# Fitting a helical minibinder to an LGFP repeat surface

A surface that mixes oily and polar groups poses a chemical problem: a binder must cover the oily parts without stripping water from polar atoms it cannot pair with. The site here is such a mixture, formed by strands and loops of an LGFP repeat-containing protein from Microbacterium.

Target sequence: QYPTGPVVCGKLQDGCYQNFQGGAISWTESTGAWETHGVIRTYWRAQDFERGEMGYPTGAVKQMSDAAEQSFQGGTARWDAQTDSVSLIR

Starting binder, 87 residues: MITEEEVKEALKNMYKAFISGEKEKAINIILELLSAFSSAEFAAMILSLAGFVAEGDPSDPKAVKKFKKMLDEVEKELIEEVKKKEQ

A model of the two together, with the target as the first chain:
Amino acid sequence: QYPTGPVVCGKLQDGCYQNFQGGAISWTESTGAWETHGVIRTYWRAQDFERGEMGYPTGAVKQMSDAAEQSFQGGTARWDAQTDSVSLIR
Amino acid sequence: MITEEEVKEALKNMYKAFISGEKEKAINIILELLSAFSSAEFAAMILSLAGFVAEGDPSDPKAVKKFKKMLDEVEKELIEEVKKKEQ
């Protein structure tokens, strides 16, 4: 469980974010604002958030019948229902 | 370009959504506002509304009053920015 805190700015690429119990909204001037939550956000955290190779989110979650995807600066995070795992597609 | 009227309507709808407990609707309005303003200062201001919407208790009169005050302050700043860009 993440505690809710104030808006944090001054991150890489002059990014800002606001955490809440169900996820977070991350913003940069170039990417715009996108919400992350669930298994894709857990994966992003494991990849060191914006500091890692994924960078910031660049789109909304795209839900499919057997997968979910969300684009990031460094690639697309894809959850696969068959394997119940998330990977980064470049 | 977002207009002064569109900013006022968005914040009014966000308030209505919050007091009705429709937090997802309020968050979606916040995301739309973030797409209309492109600086870290305005992004931080608008994002602070998301934190309050997510965690605030719409049945608590003190929370509702505080949210309304936050919305009024944000409205003033966003309207000033819209007017400046219309020059």

Nothing here is measured in a laboratory: the structures are computer predictions, as is the verdict on each change. Every design applies one or two replacements to the reference, meaning the best binder so far, and is compared with it.

## Helices 2 and 3 and the target's strands

Q: The starting binder has no reliably modelled position on the target, so its Ala40, in helix 3, has no known partners. What does A40K do?

A: The design is predicted to bind more tightly and becomes the reference. Lys40 lies against target Cys9, Asp14, Cys16 and Trp27 and forms a salt bridge with Asp14. Lysine probably suits this spot because its hydrocarbon stem can cover the cysteines and indole ring while its charged tip reaches the acid.

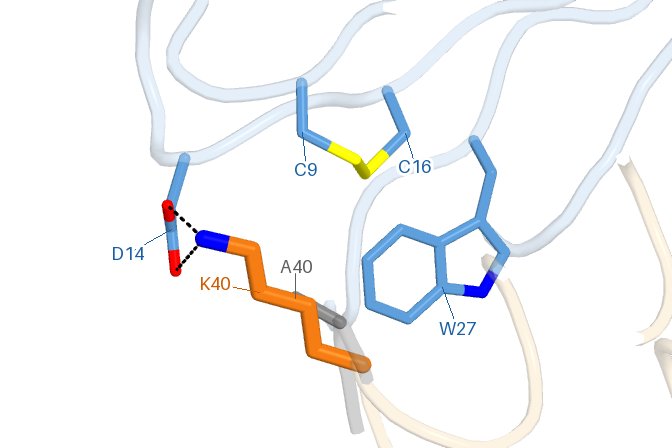
A40K beside target Cys9, Asp14, Cys16 and Trp27, with the old side chain gray, the new one orange and target residues blue. Throughout, dashed lines are the polar contacts of just the one model drawn; the text goes by what most predictions agree on, which may be fewer bonds.

Q: Binder Ser35, in helix 2, has no lasting contact with the target, and Ser48, in helix 3, only grazes target Val7 and Gln18. How does S35N with S48Q fare?

A: Predicted binding is tighter, and both replacements are carried forward. Asn35 hydrogen-bonds to the backbone of target Ala33, Gln48 rests on target Val7, and binder Leu31 gains contact with target Trp34. The longer amides seem to span gaps that serine cannot, though their shares of the gain are unknown.

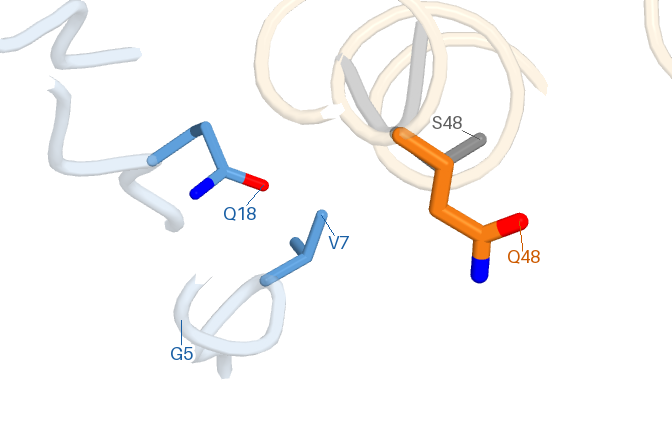
S48Q with target Gly5, Val7 and Gln18.

Q: Binder Lys40 touches target Cys9, Cys16 and Trp27 and pairs with Asp14. What happens when K40L removes the charge?

A: Predicted binding is about the same, and the reference keeps lysine. Leu40 still meets Cys9 and Trp27 but loses Asp14 and Cys16, while binder Ser38 gains a hydrogen bond to Trp27. The salt bridge therefore looks dispensable, perhaps because nonpolar packing and the new bond compensate.

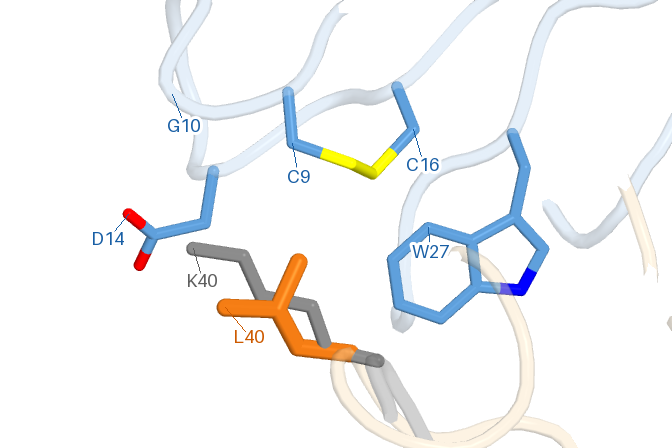
K40L with target Cys9, Gly10, Asp14, Cys16 and Trp27.

Q: Binder Gly51, in helix 3, just brushes target Gln18. What is the effect of giving it a side chain through G51V?

A: This design is predicted to bind more weakly, so glycine stays. Val51 presses on Gln18 and binder Ile27 reaches target Phe20, but binder Lys40 loses target Cys16. A branched side chain here may act as a wedge, shifting the helix at the expense of contacts farther along it.

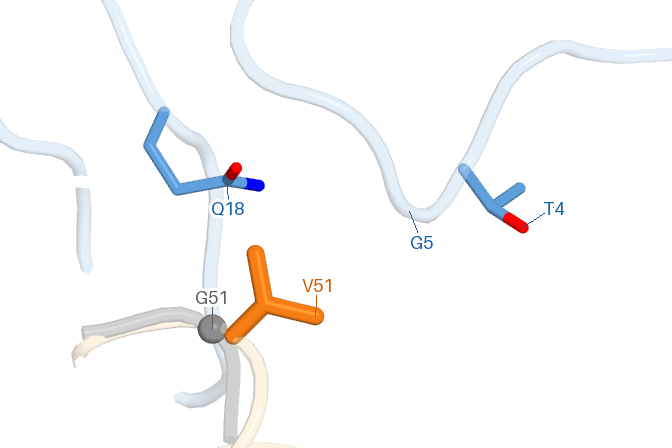
G51V with target Thr4, Gly5 and Gln18.

Q: Binder Leu34, in helix 2, sits on target Ala33, and Leu47, in helix 3, lies among target Val7, Cys16, Tyr17, Gln18 and Ile25. What follows from L34F with L47I?

A: Much weaker binding is predicted, and neither replacement is kept. The binder can no longer be placed with confidence. Both new residues are hydrophobic, which points to shape as the trouble: phenylalanine is bulkier than leucine, and isoleucine branches closer to the backbone. Either could be responsible.

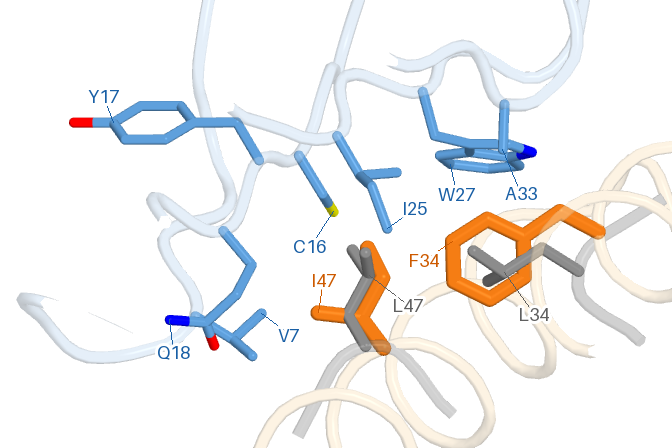
L47I and L34F with target Val7, Cys16, Tyr17, Gln18, Ile25, Trp27 and Ala33.

Q: Binder Leu31, in helix 2, covers target Ile25, Ala33 and Trp34. What if L31K accompanies L47I, which again alters the leucine at target Val7, Cys16, Tyr17, Gln18 and Ile25?

A: The pair is predicted to bind far more weakly and is dropped. No dependable complex emerges. Lys31 would bring a charge to a nonpolar patch, but L47I is shared with the previous design and could account for both results.

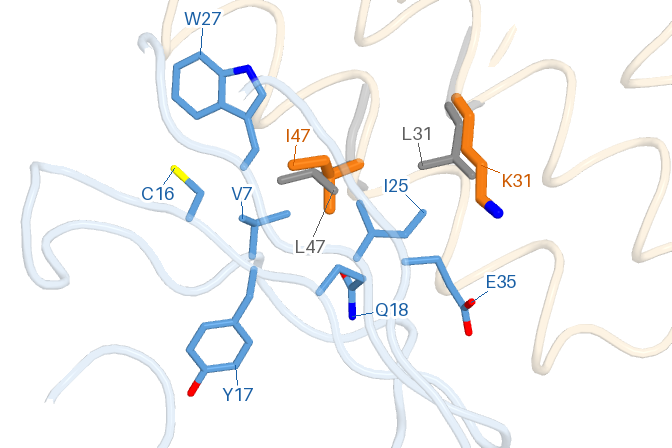
L47I and L31K with target Val7, Cys16, Tyr17, Gln18, Ile25, Trp27 and Glu35.

Q: Binder Asn35 hydrogen-bonds to the backbone of target Ala33. How does N35M compare?

A: Predicted binding becomes much weaker, so asparagine remains. With methionine, the binder's placement is uncertain. Its side chain cannot donate a hydrogen bond as an amide does, yet the earlier Ser35 binder docks without that bond, so methionine's length or oiliness probably contributes too.

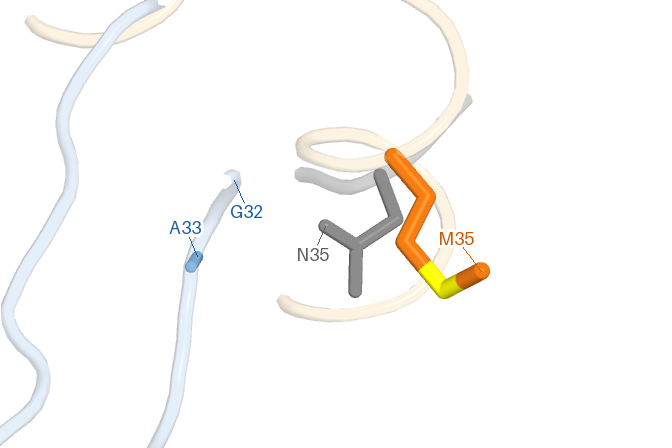
N35M with target Gly32 and Ala33.

Q: Binder Ala43, in helix 3, rests against target Trp27. What does A43P do there?

A: The design is predicted to bind far more weakly and is set aside. It has no well-defined position on the target. Proline lacks a backbone amide hydrogen and restricts the chain, so it likely distorts the helix that carries binder Lys40 and Leu47.

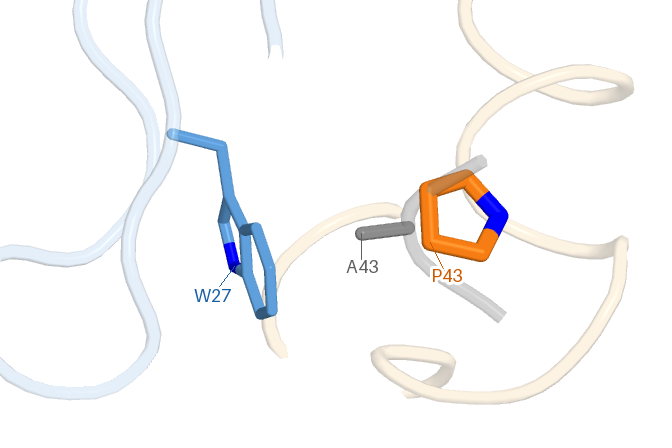
A43P beside target Trp27.

## Helix 4 and the target's N-terminus

Q: Binder Lys66, in helix 4, makes no consistent contact with the target. What comes of reversing its charge with K66E?

A: Predicted binding is essentially unchanged, and the reference stays as it is. Glu66 only skims target Gln1. The position probably faces mostly water, which accommodates either charge.

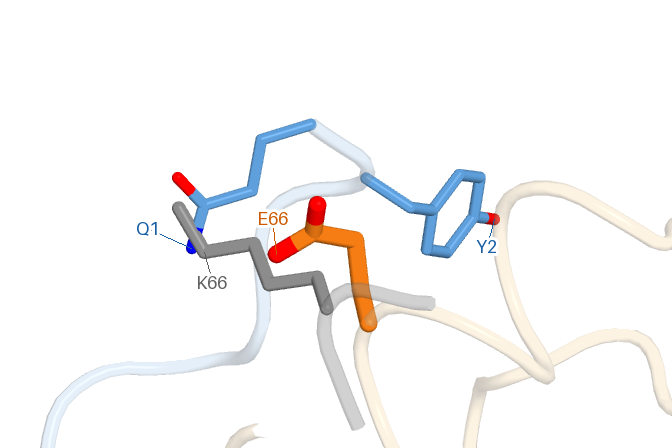
K66E with target Gln1 and Tyr2.

Q: Binder Ala63, also in helix 4, likewise has no regular partner on the target. What about the aromatic replacement A63F?

A: Weaker binding is predicted, so alanine is retained. Phe63 finds no stable partner either, and binder Leu31 loses target Trp34. The ring may disturb the binder's own packing, but the contacts do not explain this distant effect.

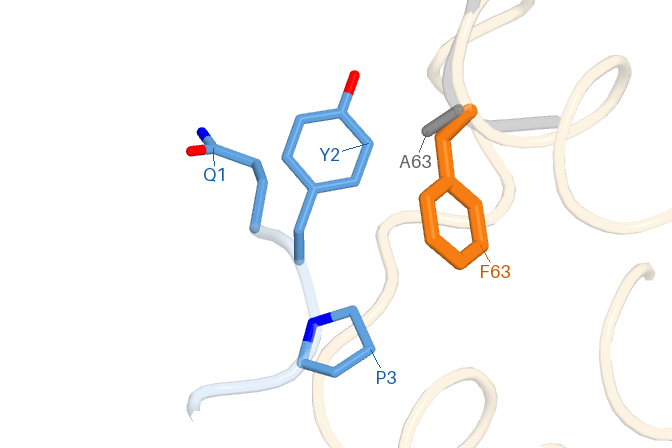
A63F with target Gln1, Tyr2 and Pro3.

## Helices 2 and 3 across the strands and adjoining loops

Q: Binder Leu47 contacts target Val7, Cys16, Tyr17, Gln18 and Ile25, while Gly51 lightly touches Gln18. What results from L47H with G51D?

A: This combination is predicted to bind much more weakly and is discarded. No trustworthy arrangement of the two proteins appears. Histidine would put a polar ring on a largely nonpolar surface, and aspartate would add charge and bulk where valine is already unfavorable. Their effects cannot be separated.

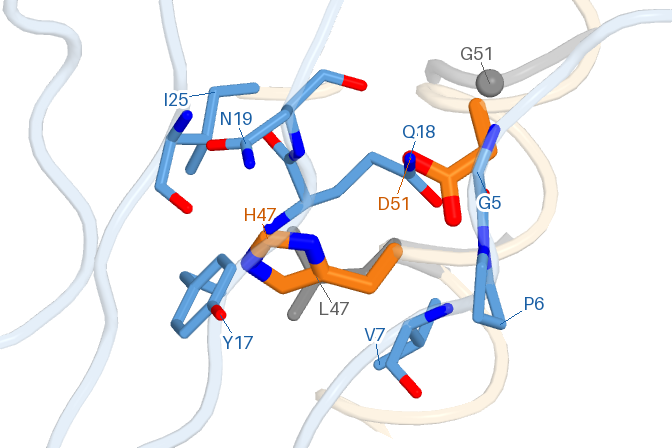
L47H and G51D, laid onto the earlier design's pose, with target Gly5, Pro6, Val7, Tyr17, Gln18, Asn19 and Ile25.

Q: Binder Glu55, in helix 3, leans on target Thr4 and hydrogen-bonds to the backbone of target Gln21. What does shortening it with E55D do?

A: The design is predicted to bind more tightly and takes over as the reference. Asp55 keeps the Gln21 bond, adds one to Thr4, and nestles against target Pro3, Phe20 and Gln21. Binder Ile27 also gains target Ile25. Since the charge is unchanged, the likely benefit is geometric: a shorter acid bridges two loops and may let the helices sit closer.

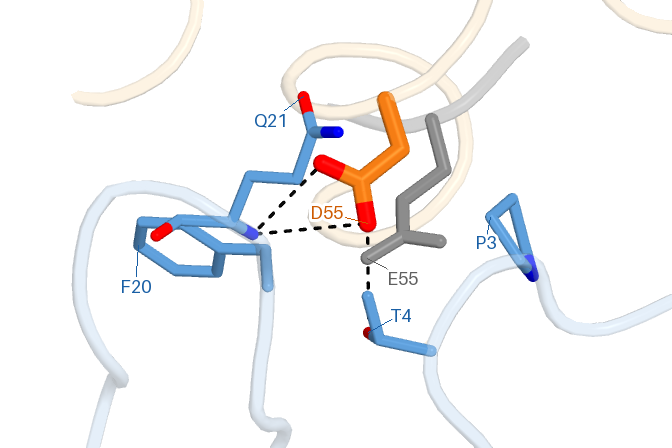
E55D with target Pro3, Thr4, Phe20 and Gln21.

Q: In helix 3, binder Ala50 makes glancing contact with target Gln18, Phe20 and Ile25, and Ala54 lies on Phe20. How does A50G with A54W turn out?

A: Predicted binding is far weaker, and both alanines stay. Gly50 has no persistent contact, Trp54 touches target Phe20 and Gln21, and binder Gln48 comes off target Val7. The large indole may prop the helix away, glycine may loosen it, or both.

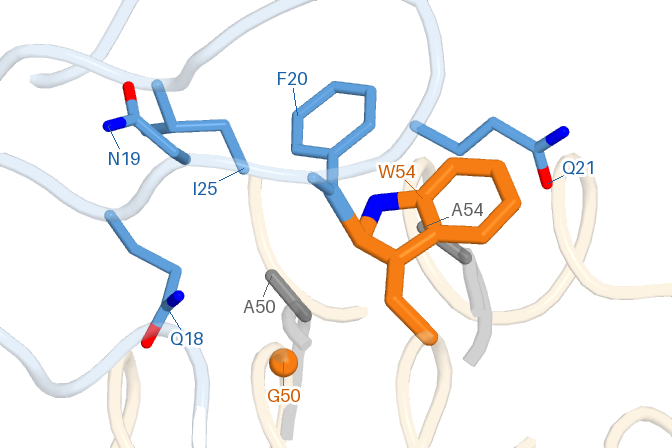
A54W and A50G with target Gln18, Asn19, Phe20, Gln21 and Ile25.

Q: Binder Leu31 covers target Ile25, Ala33 and Trp34, and Leu47 meets target Val7, Cys16, Tyr17, Gln18 and Ile25. What happens with L31M and L47K?

A: Much weaker binding is predicted, so the reference keeps both leucines. The modelled docking becomes unreliable. Methionine is a fairly mild change, making a buried charge at position 47 the likelier cause, although neither replacement is tested alone.

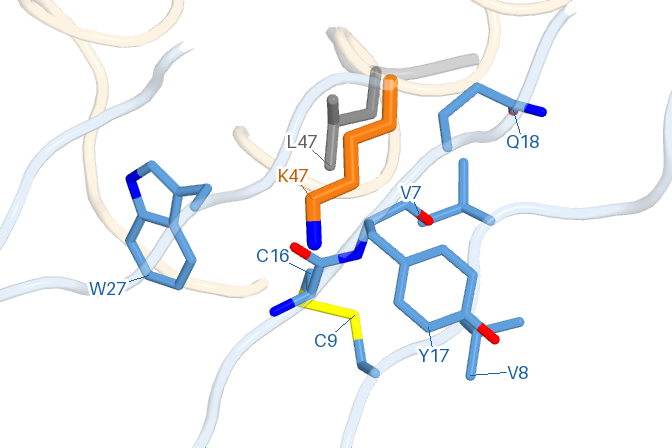
L47K, laid onto the earlier design's pose, with target Val7, Val8, Cys9, Cys16, Tyr17, Gln18 and Trp27.

Q: In helix 2, binder Ile30 grazes target Ile25, and Leu34 sits on target Ala33. What do I30V and L34M do together?

A: Tighter binding is predicted, and this design becomes the reference. Val30 still only grazes Ile25, whereas Met34 spreads across target Ile25, Trp27 and Ala33. A flexible, unbranched chain plausibly fits this patch better than leucine or a rigid phenyl ring, though the smaller Val30 may also contribute.

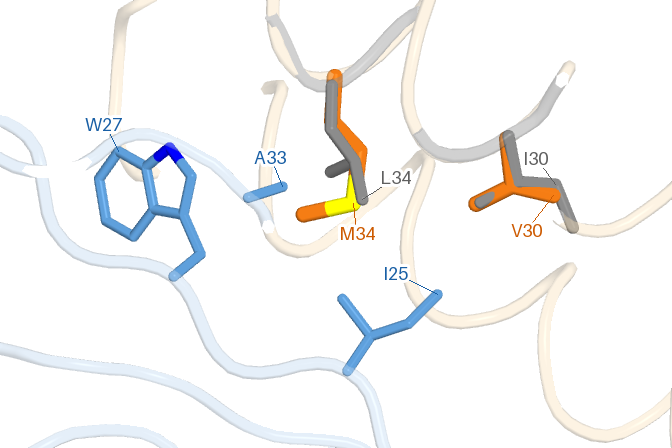
L34M and I30V with target Ile25, Trp27 and Ala33.

Q: Binder Lys40 lies along target Cys9, Cys16 and Trp27 and pairs with Asp14, while Ala54 rests on target Phe20. What is the effect of K40V with A54W?

A: The design is predicted to bind far more weakly, and the reference stands. Val40 reaches only Trp27, and Trp54 touches target Phe20, Gln21 and Gly22. Binder Ile27 and Met34 both lose target Ile25, and binder Asp55 loses Phe20. Because leucine is tolerated at position 40, lost charge alone is an unlikely explanation. Valine may be too short, or tryptophan may lever the surfaces apart.

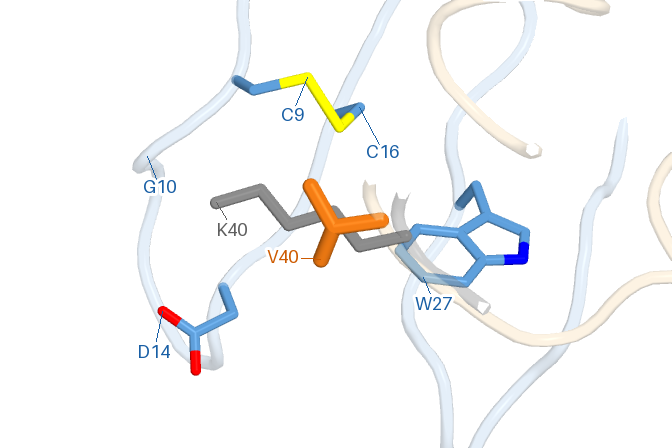
K40V with target Cys9, Gly10, Asp14, Cys16 and Trp27.

## The whole interface

The best design carries I30V, L34M, S35N, A40K, S48Q and E55D. It has a confidently modelled interface and is predicted to bind far more tightly than the starting binder.

Its sequence: MITEEEVKEALKNMYKAFISGEKEKAINIVLELMNAFSSKEFAAMILQLAGFVADGDPSDPKAVKKFKKMLDEVEKELIEEVKKKEQ

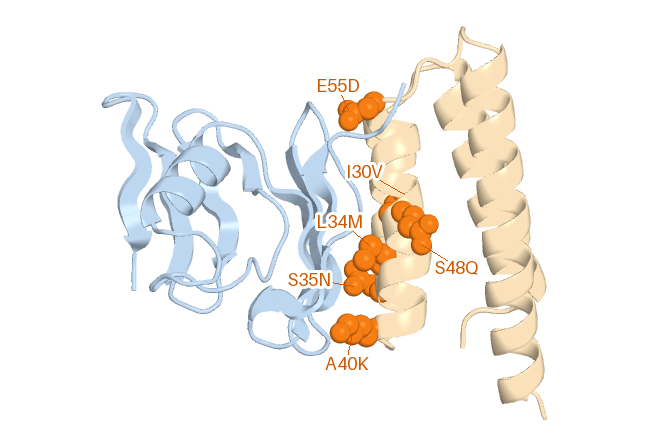
The whole final complex, with the target pale blue, the binder pale orange and side chains that differ from the start as orange spheres.

The predictions favor a nonpolar center built from binder helices 2 and 3. Binder Ile27, Leu31 and Met34 together cover target Phe20, Ile25, Trp27, Ala33 and Trp34, while binder Leu47 lies among target Val7, Cys16, Tyr17, Gln18 and Ile25. Every design that replaces Leu47 is predicted to bind much more weakly, though each includes a second replacement. Small residues appear to suit binder positions 43, 50, 51 and 54, where helix 3 runs close to the target.

Around this center, the predictions favor side chains of the right reach: asparagine at binder position 35 for the target's Ala33 backbone, glutamine at 48 for target Val7, and aspartate at 55 for target Thr4 and Gln21. Position 40 takes lysine or leucine, each long enough to meet target Cys9 and Trp27.

The predictions argue against proline at binder position 43, methionine at 35, valine at 51 and phenylalanine at 63. On the less direct evidence of paired replacements, they also discourage tryptophan at 54 and polar or charged side chains in the nonpolar center.